The target was an actinomycete protein of the nuclear transport factor 2 family: MDQQLVDRVWEYLNAGQAADVEALDALYDPEFASVRCDAGRVVTVAKDRCLAGFRALRAQGCTVGGTLDDVRLLAARVHDGHGAVVVRRVRDGAAVLHTLVWRREGGRWGTLLREFTFDEAGGTPAGGITA

The starting binder was a nanobody: EVKLVESGGGLVQPGGSLRLSCAASGGIFSINTMGWYRQTPGKQRDLVADITSDGSTKYGDSVKGRFTISRDNTKNTVYLQMNSLKPEDTAVYYCARLELKPSRGDYEMYLYWGQGTQVTVSS

This is the structural model for those sequences.
Amino acid sequence: MDQQLVDRVWEYLNAGQAADVEALDALYDPEFASVRCDAGRVVTVAKDRCLAGFRALRAQGCTVGGTLDDVRLLAARVHDGHGAVVVRRVRDGAAVLHTLVWRREGGRWGTLLREFTFDEAGGTPAGGITA
Amino acid sequence: EVKLVESGGGLVQPGGSLRLSCAASGGIFSINTMGWYRQTPGKQRDLVADITSDGSTKYGDSVKGRFTISRDNTKNTVYLQMNSLKPEDTAVYYCARLELKPSRGDYEMYLYWGQGTQVTVSS
């Protein structure tokens, strides 16, 4: 895997764990969106609303917390100044896949453009309630 | 347990107005982004409007200038004022709460949904 891309992925994961709003703001592309695909439903949350969620968590005196020991980087693909990394996590005993799409800027990996999230069917999704 | 209960839907003539309300219980209403989405049969739920805890609002393109979202944190209630209603606004309207939920070192941005309220605009 591209080591610079892998390093950016870990910076993102650590910033998320810490609810580090300033670091996340810098990591998110201005057009960033989080896309959750689960049980035939798609929910899209833009950058400013993602940051509002982290701010709400911090206002309660909380962080995400925990460890990154469950993280597995399964695949990486680079094409035309974009890089995609597939990350597997374990959330509440079930597998969750994140596909992180990065944009290169100035010869290095700059900002996170998209996060696609896929949960296993039949689990209680931490990031969505489907009707 | 988060519960969202919508009210104020109904039948209205084109050009008319309706005001939707969503009473929220569970969690800390005052810090969460709240919103309204709508759905027609066979389609996904589309953003109508949302409002952050500090009052920042966002609107879907088709409703800008006609709809106004507001919140009353003392009543744990979010409102959608719908003016100049068109037949295209006919849908089930869902109240939503955006939450970042931590879970054993991971998290997810997701929406809690109410049961929905029907809005029908026809002559």
């Amino acid at each position: 895997m591209d080591q610079q891309l892998v390093d950016r992925v870990w910076e993102y994961l650590n910033a998320g764990q810490a609810a580090d709003v300033e670091a996340l703001d810098a990591l998110y592309d201005p057009e960033f969106a989080s896309v959750r695909c689960d049980a035939g439903r798609v929910v899209t949350v833009a950058k400013d609303r993602c940051l509002a969620g982290f701010r709400a968590l911090r206002a309660q005196g909380c962080t995400v917390g925990g460890t990154l020991d469950d993280v597995r980087l399964l695949a990486a693909r680079v094409h035309d100044g974009h890089g995609a990394v597939v990350v597997r996590r374990v959330r509440d005993g079930a597998a969750v896949l994140h596909t992180l799409v990065w944009r290169r800027e100035g010869g290095r990996w700059g900002t996170l453009l998209r996060e696609f999230t896929f949960d296993e069917a039949g689990g209680t999704p931490a990031g969505g309630i489907t009707a | 347990e988060v519960k969202l209960v919508e009210s104020g839907g109904g039948l209205v003539q084109p050009g008319g107005s309706l005001r939707l309300s969503c009473a929220a219980s569970g969690g800390i209403f005052s810090i969460n982004t709240m919103g309204w989405y709508r759905q027609t049969p066979g389609k996904q739920r589309d953003l109508v409007a949302d409002i952050t805890s500090d009052g920042s609002t966002k609107y879907g393109d088709s409703v800008k200038g006609r709809f106004t979202i507001s919140r009353d944190n003392t009543k744990n209630t979010v409102y959608l004022q719908m003016n100049s209603l068109k037949p295209e606004d006919t849908a089930v309207y869902y109240c939503a709460r955006l939450e970042l939920k931590p879970s054993r070192g991971d998290y997810e941005m997701y929406l809690y949904w109410g049961q929905g309220t029907q809005v029908t605009v026809s002559s």

The site spanned helices, strands and loops. The binder's CDR2 met target Asp48 and Arg49, while CDR3 reached a hydrophobic patch around target Phe54, Leu57 and Val64 and strands bearing Arg36, Arg89 and Arg91. Numbering is sequential along each chain, not by an antibody scheme. All structures and outcomes here were computed, not measured. Each variant was made from the best design so far, called the template.

Lys58Asn + Leu100Val + Glu108Leu + Met109Trp came out behind the starting design in the prediction. Asn58 lost the salt bridge to target Asp48, Leu108 lost those to target Arg36 and Arg91, and the shorter Val100 no longer reached target Phe54. Trp109 added packing against target Val45, but the pose shifted, and no single mutation could be blamed.

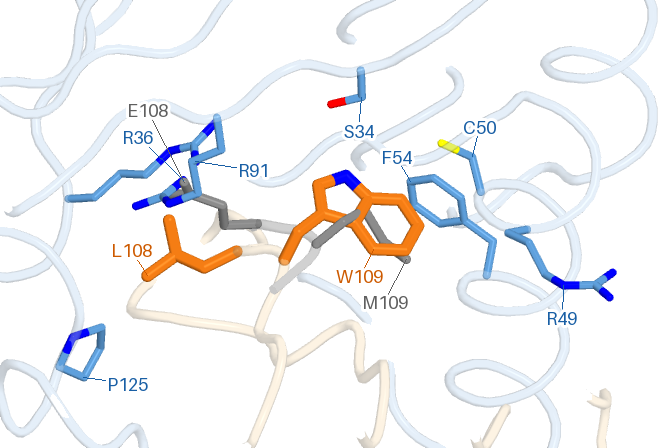
Met109Trp and Glu108Leu near target Ser34, Arg36, Cys50 and Arg91, with old side chains gray, new ones orange and target residues blue. In every panel, a dashed line is a polar contact in that particular model; only those that persist from model to model count as bonds in the text.

Leu98Val + Glu108Tyr also fell behind. Leu98 had rested against target Val45 and Arg49, and Glu108 had paired with target Arg36 and Arg91. The variant could not be placed reliably, so a cost from lost reach or charge was only an inference.

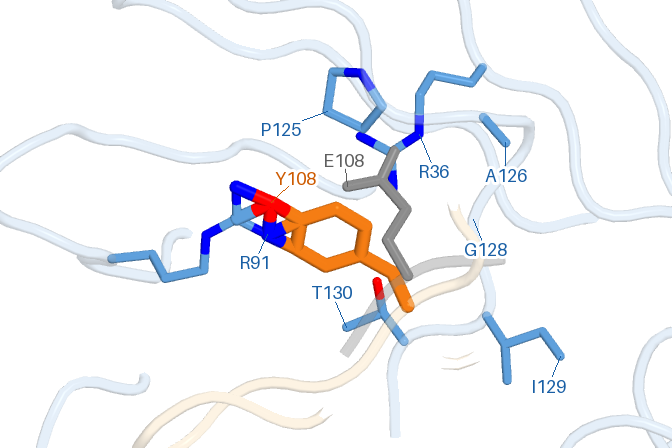
Glu108Tyr with target Arg36 and Arg91.

Ser56Ile + Leu100Phe + Gly105Asn + Met109Trp came out ahead and became the template. Where Met109 had touched target Cys50, Trp109 hydrogen-bonded to target Ser34 and covered Arg36, Val43 and Val45. Phe100 kept target Gly53 and exchanged Phe54 for Cys50 and Leu57. Asn105 traded a backbone hydrogen bond with target Gln17 for bonds to Asp70 and the Val90 backbone, while Ile56 retained the backbone bond to target Arg49. Broader aromatic packing plausibly helped, although no mutation was isolated.

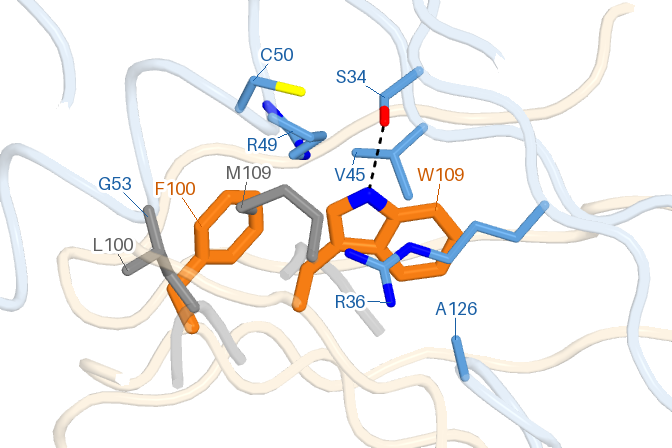
Met109Trp and Leu100Phe with target Ser34, Arg36, Val45, Cys50 and Gly53.

Thr52Glu alone put the design far behind in the prediction. Thr52 had fitted against target Arg49 and Ala52, and no dependable pose emerged with glutamate. Despite the nearby arginine, a longer, charged side chain may have been too much for this space.

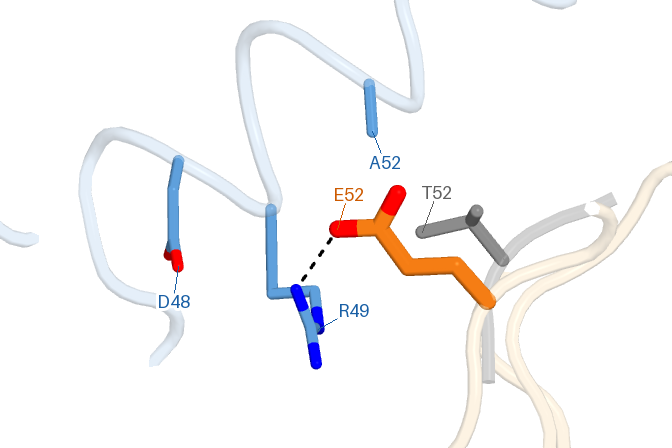
Thr52Glu with target Asp48, Arg49 and Ala52.

Asp50Thr likewise came out far behind. Asp50 had lain against target Arg49 and formed a salt bridge with it. Neutral threonine could not supply that pairing, and the binder's placement became uncertain, suggesting that the bridge anchored CDR2.

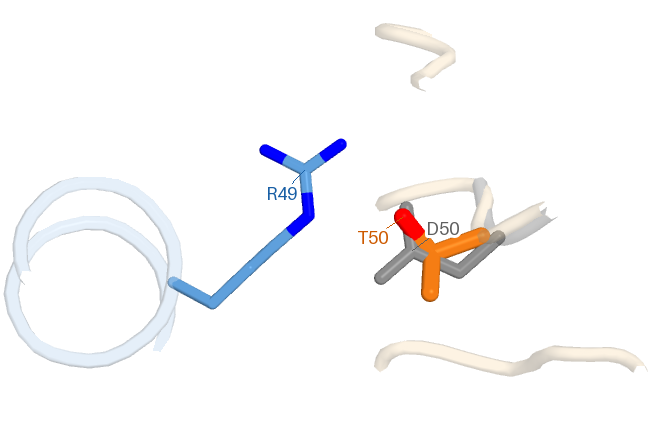
Asp50Thr beside target Arg49, with the variant laid onto the template's pose.

With Tyr107Phe, the prediction was about level, and the template stayed. Phe107 still packed against target Phe54 and Val64 and added Ala19, Leu57, Cys62 and Thr63, while binder Asn105 lost its bond to the target Val90 backbone. The tyrosine hydroxyl appeared dispensable in this setting.

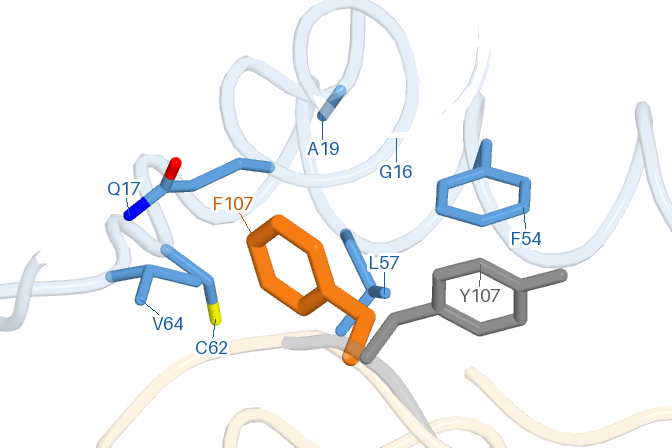
Tyr107Phe among target Ala19, Phe54, Leu57, Cys62 and Val64.

Asn32Phe + Phe100Leu + Asn105Gly + Leu111Ala landed far behind. Two mutations restored starting residues, Ala111 shortened a side chain that had touched target Val43, and Phe32 added bulk where there had been no steady contact. Without a trustworthy pose, their effects could not be separated.

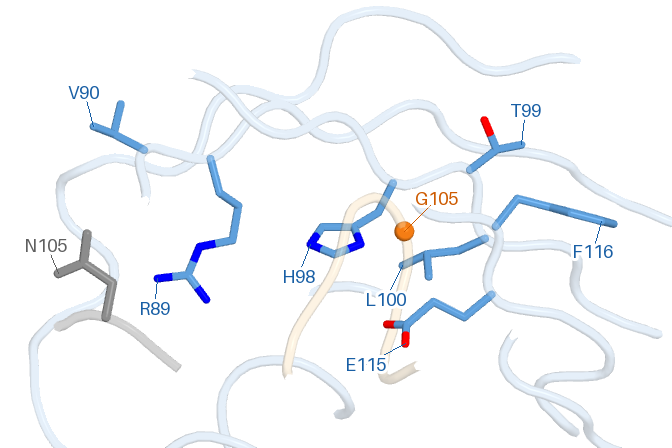
Asn105Gly near target Arg89, Val90 and His98, with the variant laid onto the template's pose.

The prediction also placed Leu98Glu + Phe100Ser + Tyr107Ile + Tyr110Phe far behind. Binder Leu98 had covered target Val45, and the rings at 100 and 107 had covered the target surface around Gly53, Phe54, Leu57 and Val64. No convincing complex formed, perhaps because charged, polar or smaller replacements suited these nonpolar surfaces poorly.

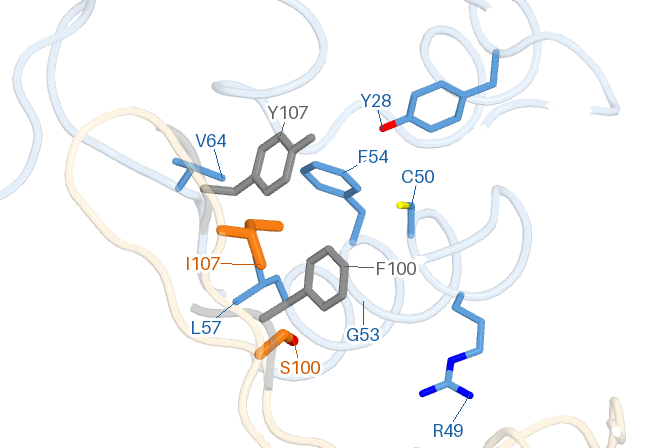
Tyr107Ile and Phe100Ser with target Gly53, Phe54, Leu57 and Val64.

Asp50Ser + Lys58Leu came out far behind. It removed the charges behind two salt bridges, binder Asp50 to target Arg49 and binder Lys58 to target Asp48, and left the pose unresolved. Since replacing Asp50 alone had already been very costly, the share due to Lys58 remained unknown.

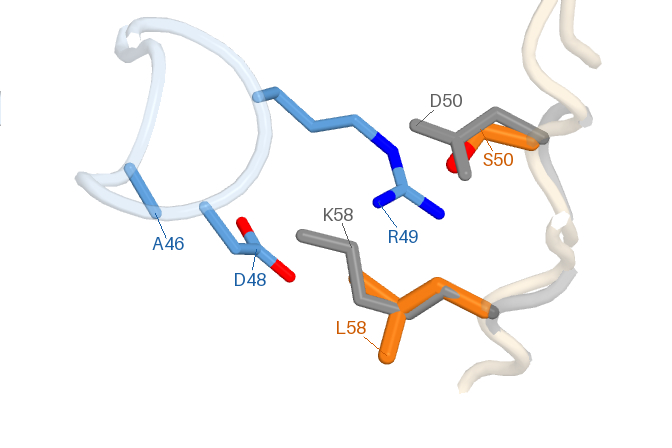
Lys58Leu and Asp50Ser beside target Asp48 and Arg49, with the variant laid onto the template's pose.

Tyr112Asn finished behind the template. Neither side chain made steady contact with the target, so the contacts did not explain the result.

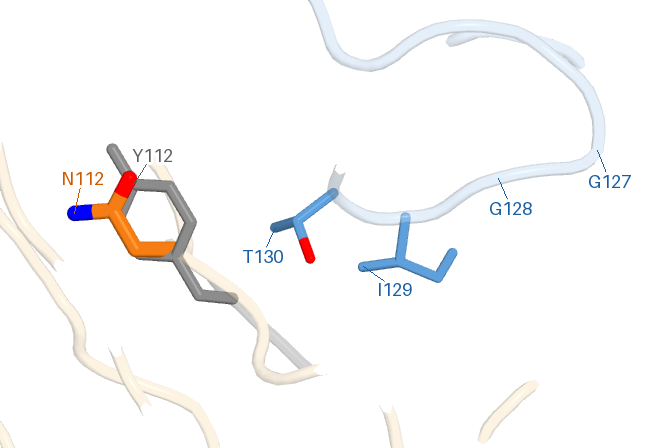
Tyr112Asn with target Gly127, Gly128, Ile129 and Thr130.

Lys101Phe + Tyr107Ile + Glu108Trp + Trp109Ser dropped far behind in the prediction. Lys101 had only grazed target Leu57, but Tyr107 and Trp109 had provided broad packing, and Glu108 had paired with target Arg91. Losing the rings at 107 and 109 was a plausible cause, though there was no reliable pose to inspect.

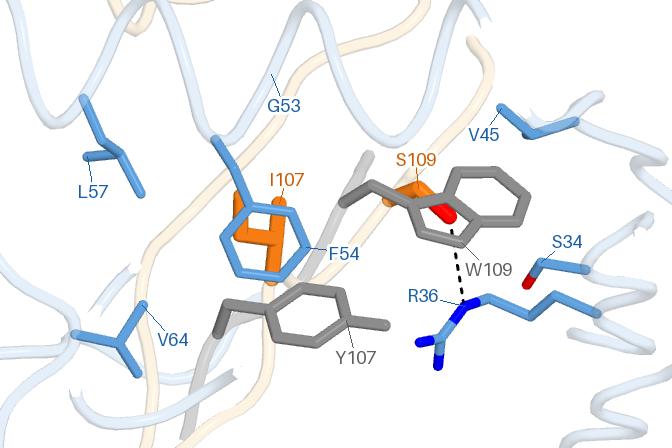
Tyr107Ile and Trp109Ser with target Ser34, Arg36, Val45, Phe54 and Val64.

Asp50Glu + Thr52Asn + Leu98Arg + Tyr112Gly ended far behind too, with no settled placement. Glu50 kept the charge but lengthened the partner of target Arg49, and Asn52 altered another of that arginine's contacts. Arg98 put a positive charge where leucine had met target Val45. Any of these, or the loss of binder Tyr112, could have contributed.

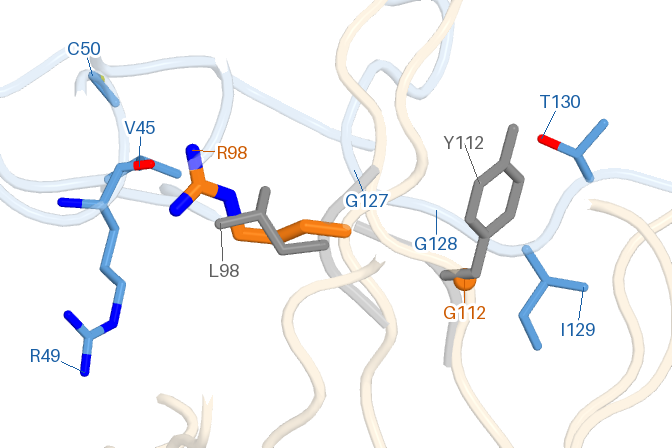
Leu98Arg and Tyr112Gly near target Val45, Arg49 and Ile129, with the variant laid onto the template's pose.

Ile56Tyr + Lys58Tyr + Asp106Tyr + Glu108Leu came out far behind. The binder lost its charged partners for target Asp48, Arg89 and Arg91 at once and could not be positioned with confidence. Either the missing salt bridges or the added bulk might have been responsible.

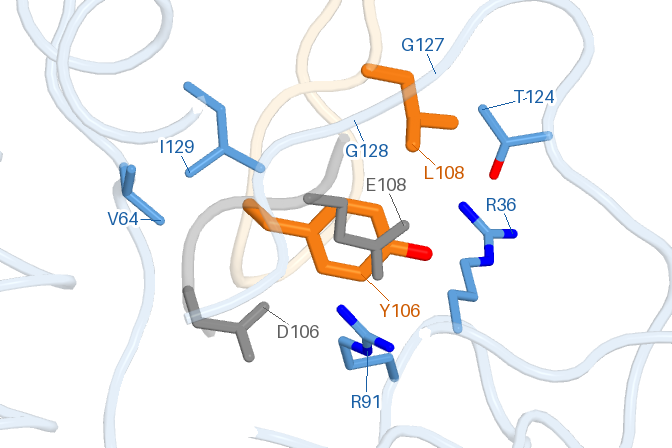
Asp106Tyr and Glu108Leu with target Arg36, Val64 and Arg91.

Tyr107Met + Trp109His + Leu111Glu + Tyr112Asn fell behind in the prediction. In a shifted pose, Met107 kept target Phe54 but exchanged Val64 for Cys50. The smaller His109 lost target Ser34 and Val45, and Glu111 gave up target Val43. Reduced hydrophobic coverage may have mattered, but Tyr112Asn had also been unfavorable alone.

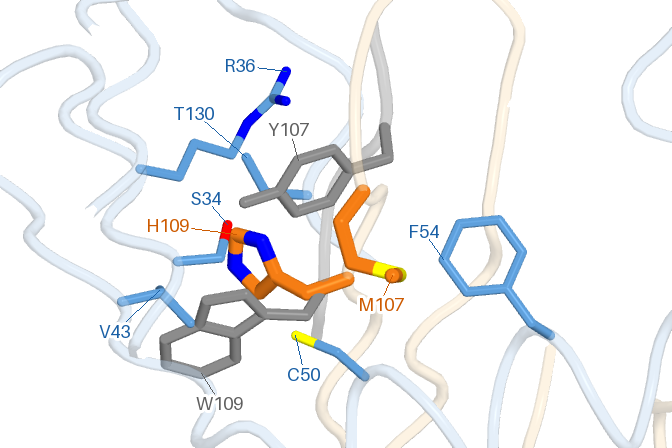
Tyr107Met and Trp109His near target Arg36, Val43, Cys50 and Phe54, with the template laid onto the variant's pose.

Glu108Leu by itself came out ahead and was carried forward. Glu108 had formed a salt bridge with target Arg91, whereas leucine packed against both Arg36 and Arg91. Arginine offers a hydrocarbon stem and a flat face as well as a charge, which may explain the fit. Among other adjustments, binder Lys101 gained a backbone hydrogen bond to target Arg91, and binder Phe100 left target Cys50. The earlier setbacks containing Glu108Leu therefore probably reflected the accompanying mutations or a different template.

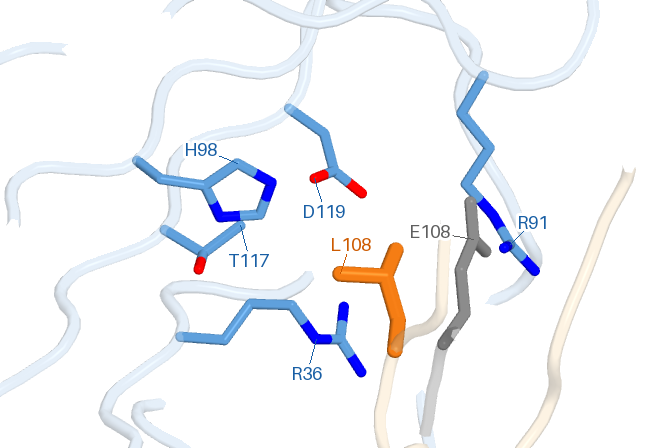
Glu108Leu with target Arg36, Arg91, Thr117 and Asp119.

Asn105Gly + Tyr107Trp moved ahead of that new template, and both mutations were kept. Trp107 retained target Gly16, Phe54 and Val64, extended to Tyr12 and Leu13, and hydrogen-bonded to Tyr12. Gly105 gave up target Gln17, Thr67 and Asp70 but bonded backbone to backbone with target Gly65. Binder Asp106 paired with target Arg89 and binder Tyr110 bonded to target Asp119, while hydrogen bonds from binder Ser103 and Asp106 to target Asp92 and Arg91 disappeared. The larger ring may have filled the pocket better, with glycine letting the loop adjust, but neither was tested alone.

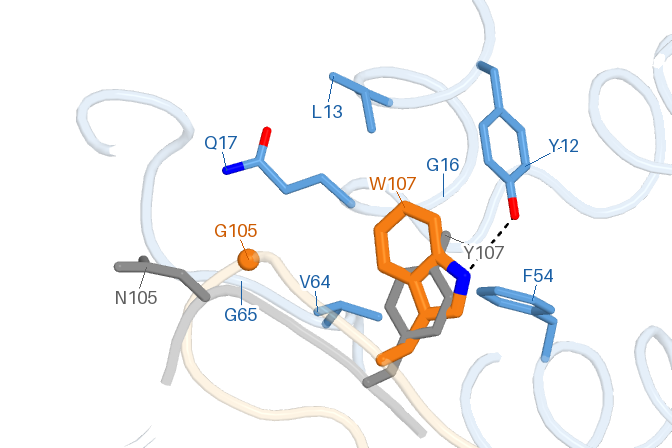
Tyr107Trp and Asn105Gly with target Tyr12, Leu13, Phe54, Val64 and Gly65.

The best design overall, far ahead of the start in the prediction, carried Ser56Ile + Leu100Phe + Tyr107Trp + Glu108Leu + Met109Trp: EVKLVESGGGLVQPGGSLRLSCAASGGIFSINTMGWYRQTPGKQRDLVADITSDGITKYGDSVKGRFTISRDNTKNTVYLQMNSLKPEDTAVYYCARLEFKPSRGDWLWYLYWGQGTQVTVSS

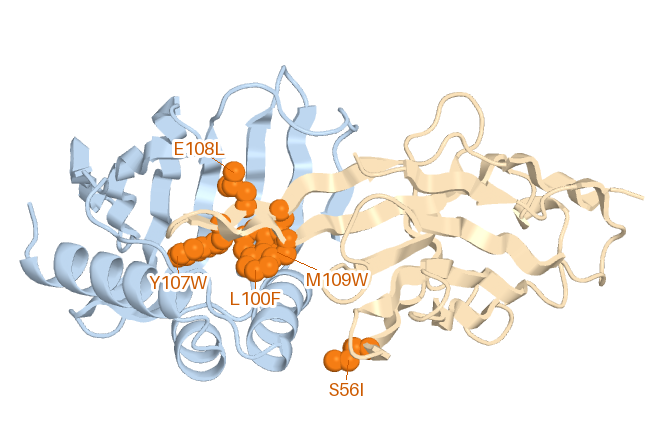
The final complex, with the target pale blue, the binder pale orange and side chains that differ from the start as orange spheres.

The predictions favored a binder with matched charges in CDR2 and large hydrophobic side chains in CDR3. In CDR2, that meant aspartate at 50 and compact threonine at 52 against target Arg49, both supported by single mutations. Binder Lys58 and Asp106 supplied salt bridges to target Asp48 and Arg89, although they were only changed in combinations.

In CDR3, the favored pattern was phenylalanine at 100 against target Gly53, Phe54 and Leu57, an aromatic ring at 107 between target Tyr12, Phe54 and Val64, and tryptophan at 109 over target Ser34 and Val45. Tryptophan at 107 did best, in company with glycine at 105. Leucine was preferred to glutamate at 108 despite the neighboring target arginines, and leucines at 98 and 111 covered target Val45 and Val43. The predictions argued against replacing binder Asp50, putting glutamate at 52 or exchanging Tyr112 for asparagine, and, on the weaker evidence of combined mutations, against making the CDR3 packing residues smaller or more polar.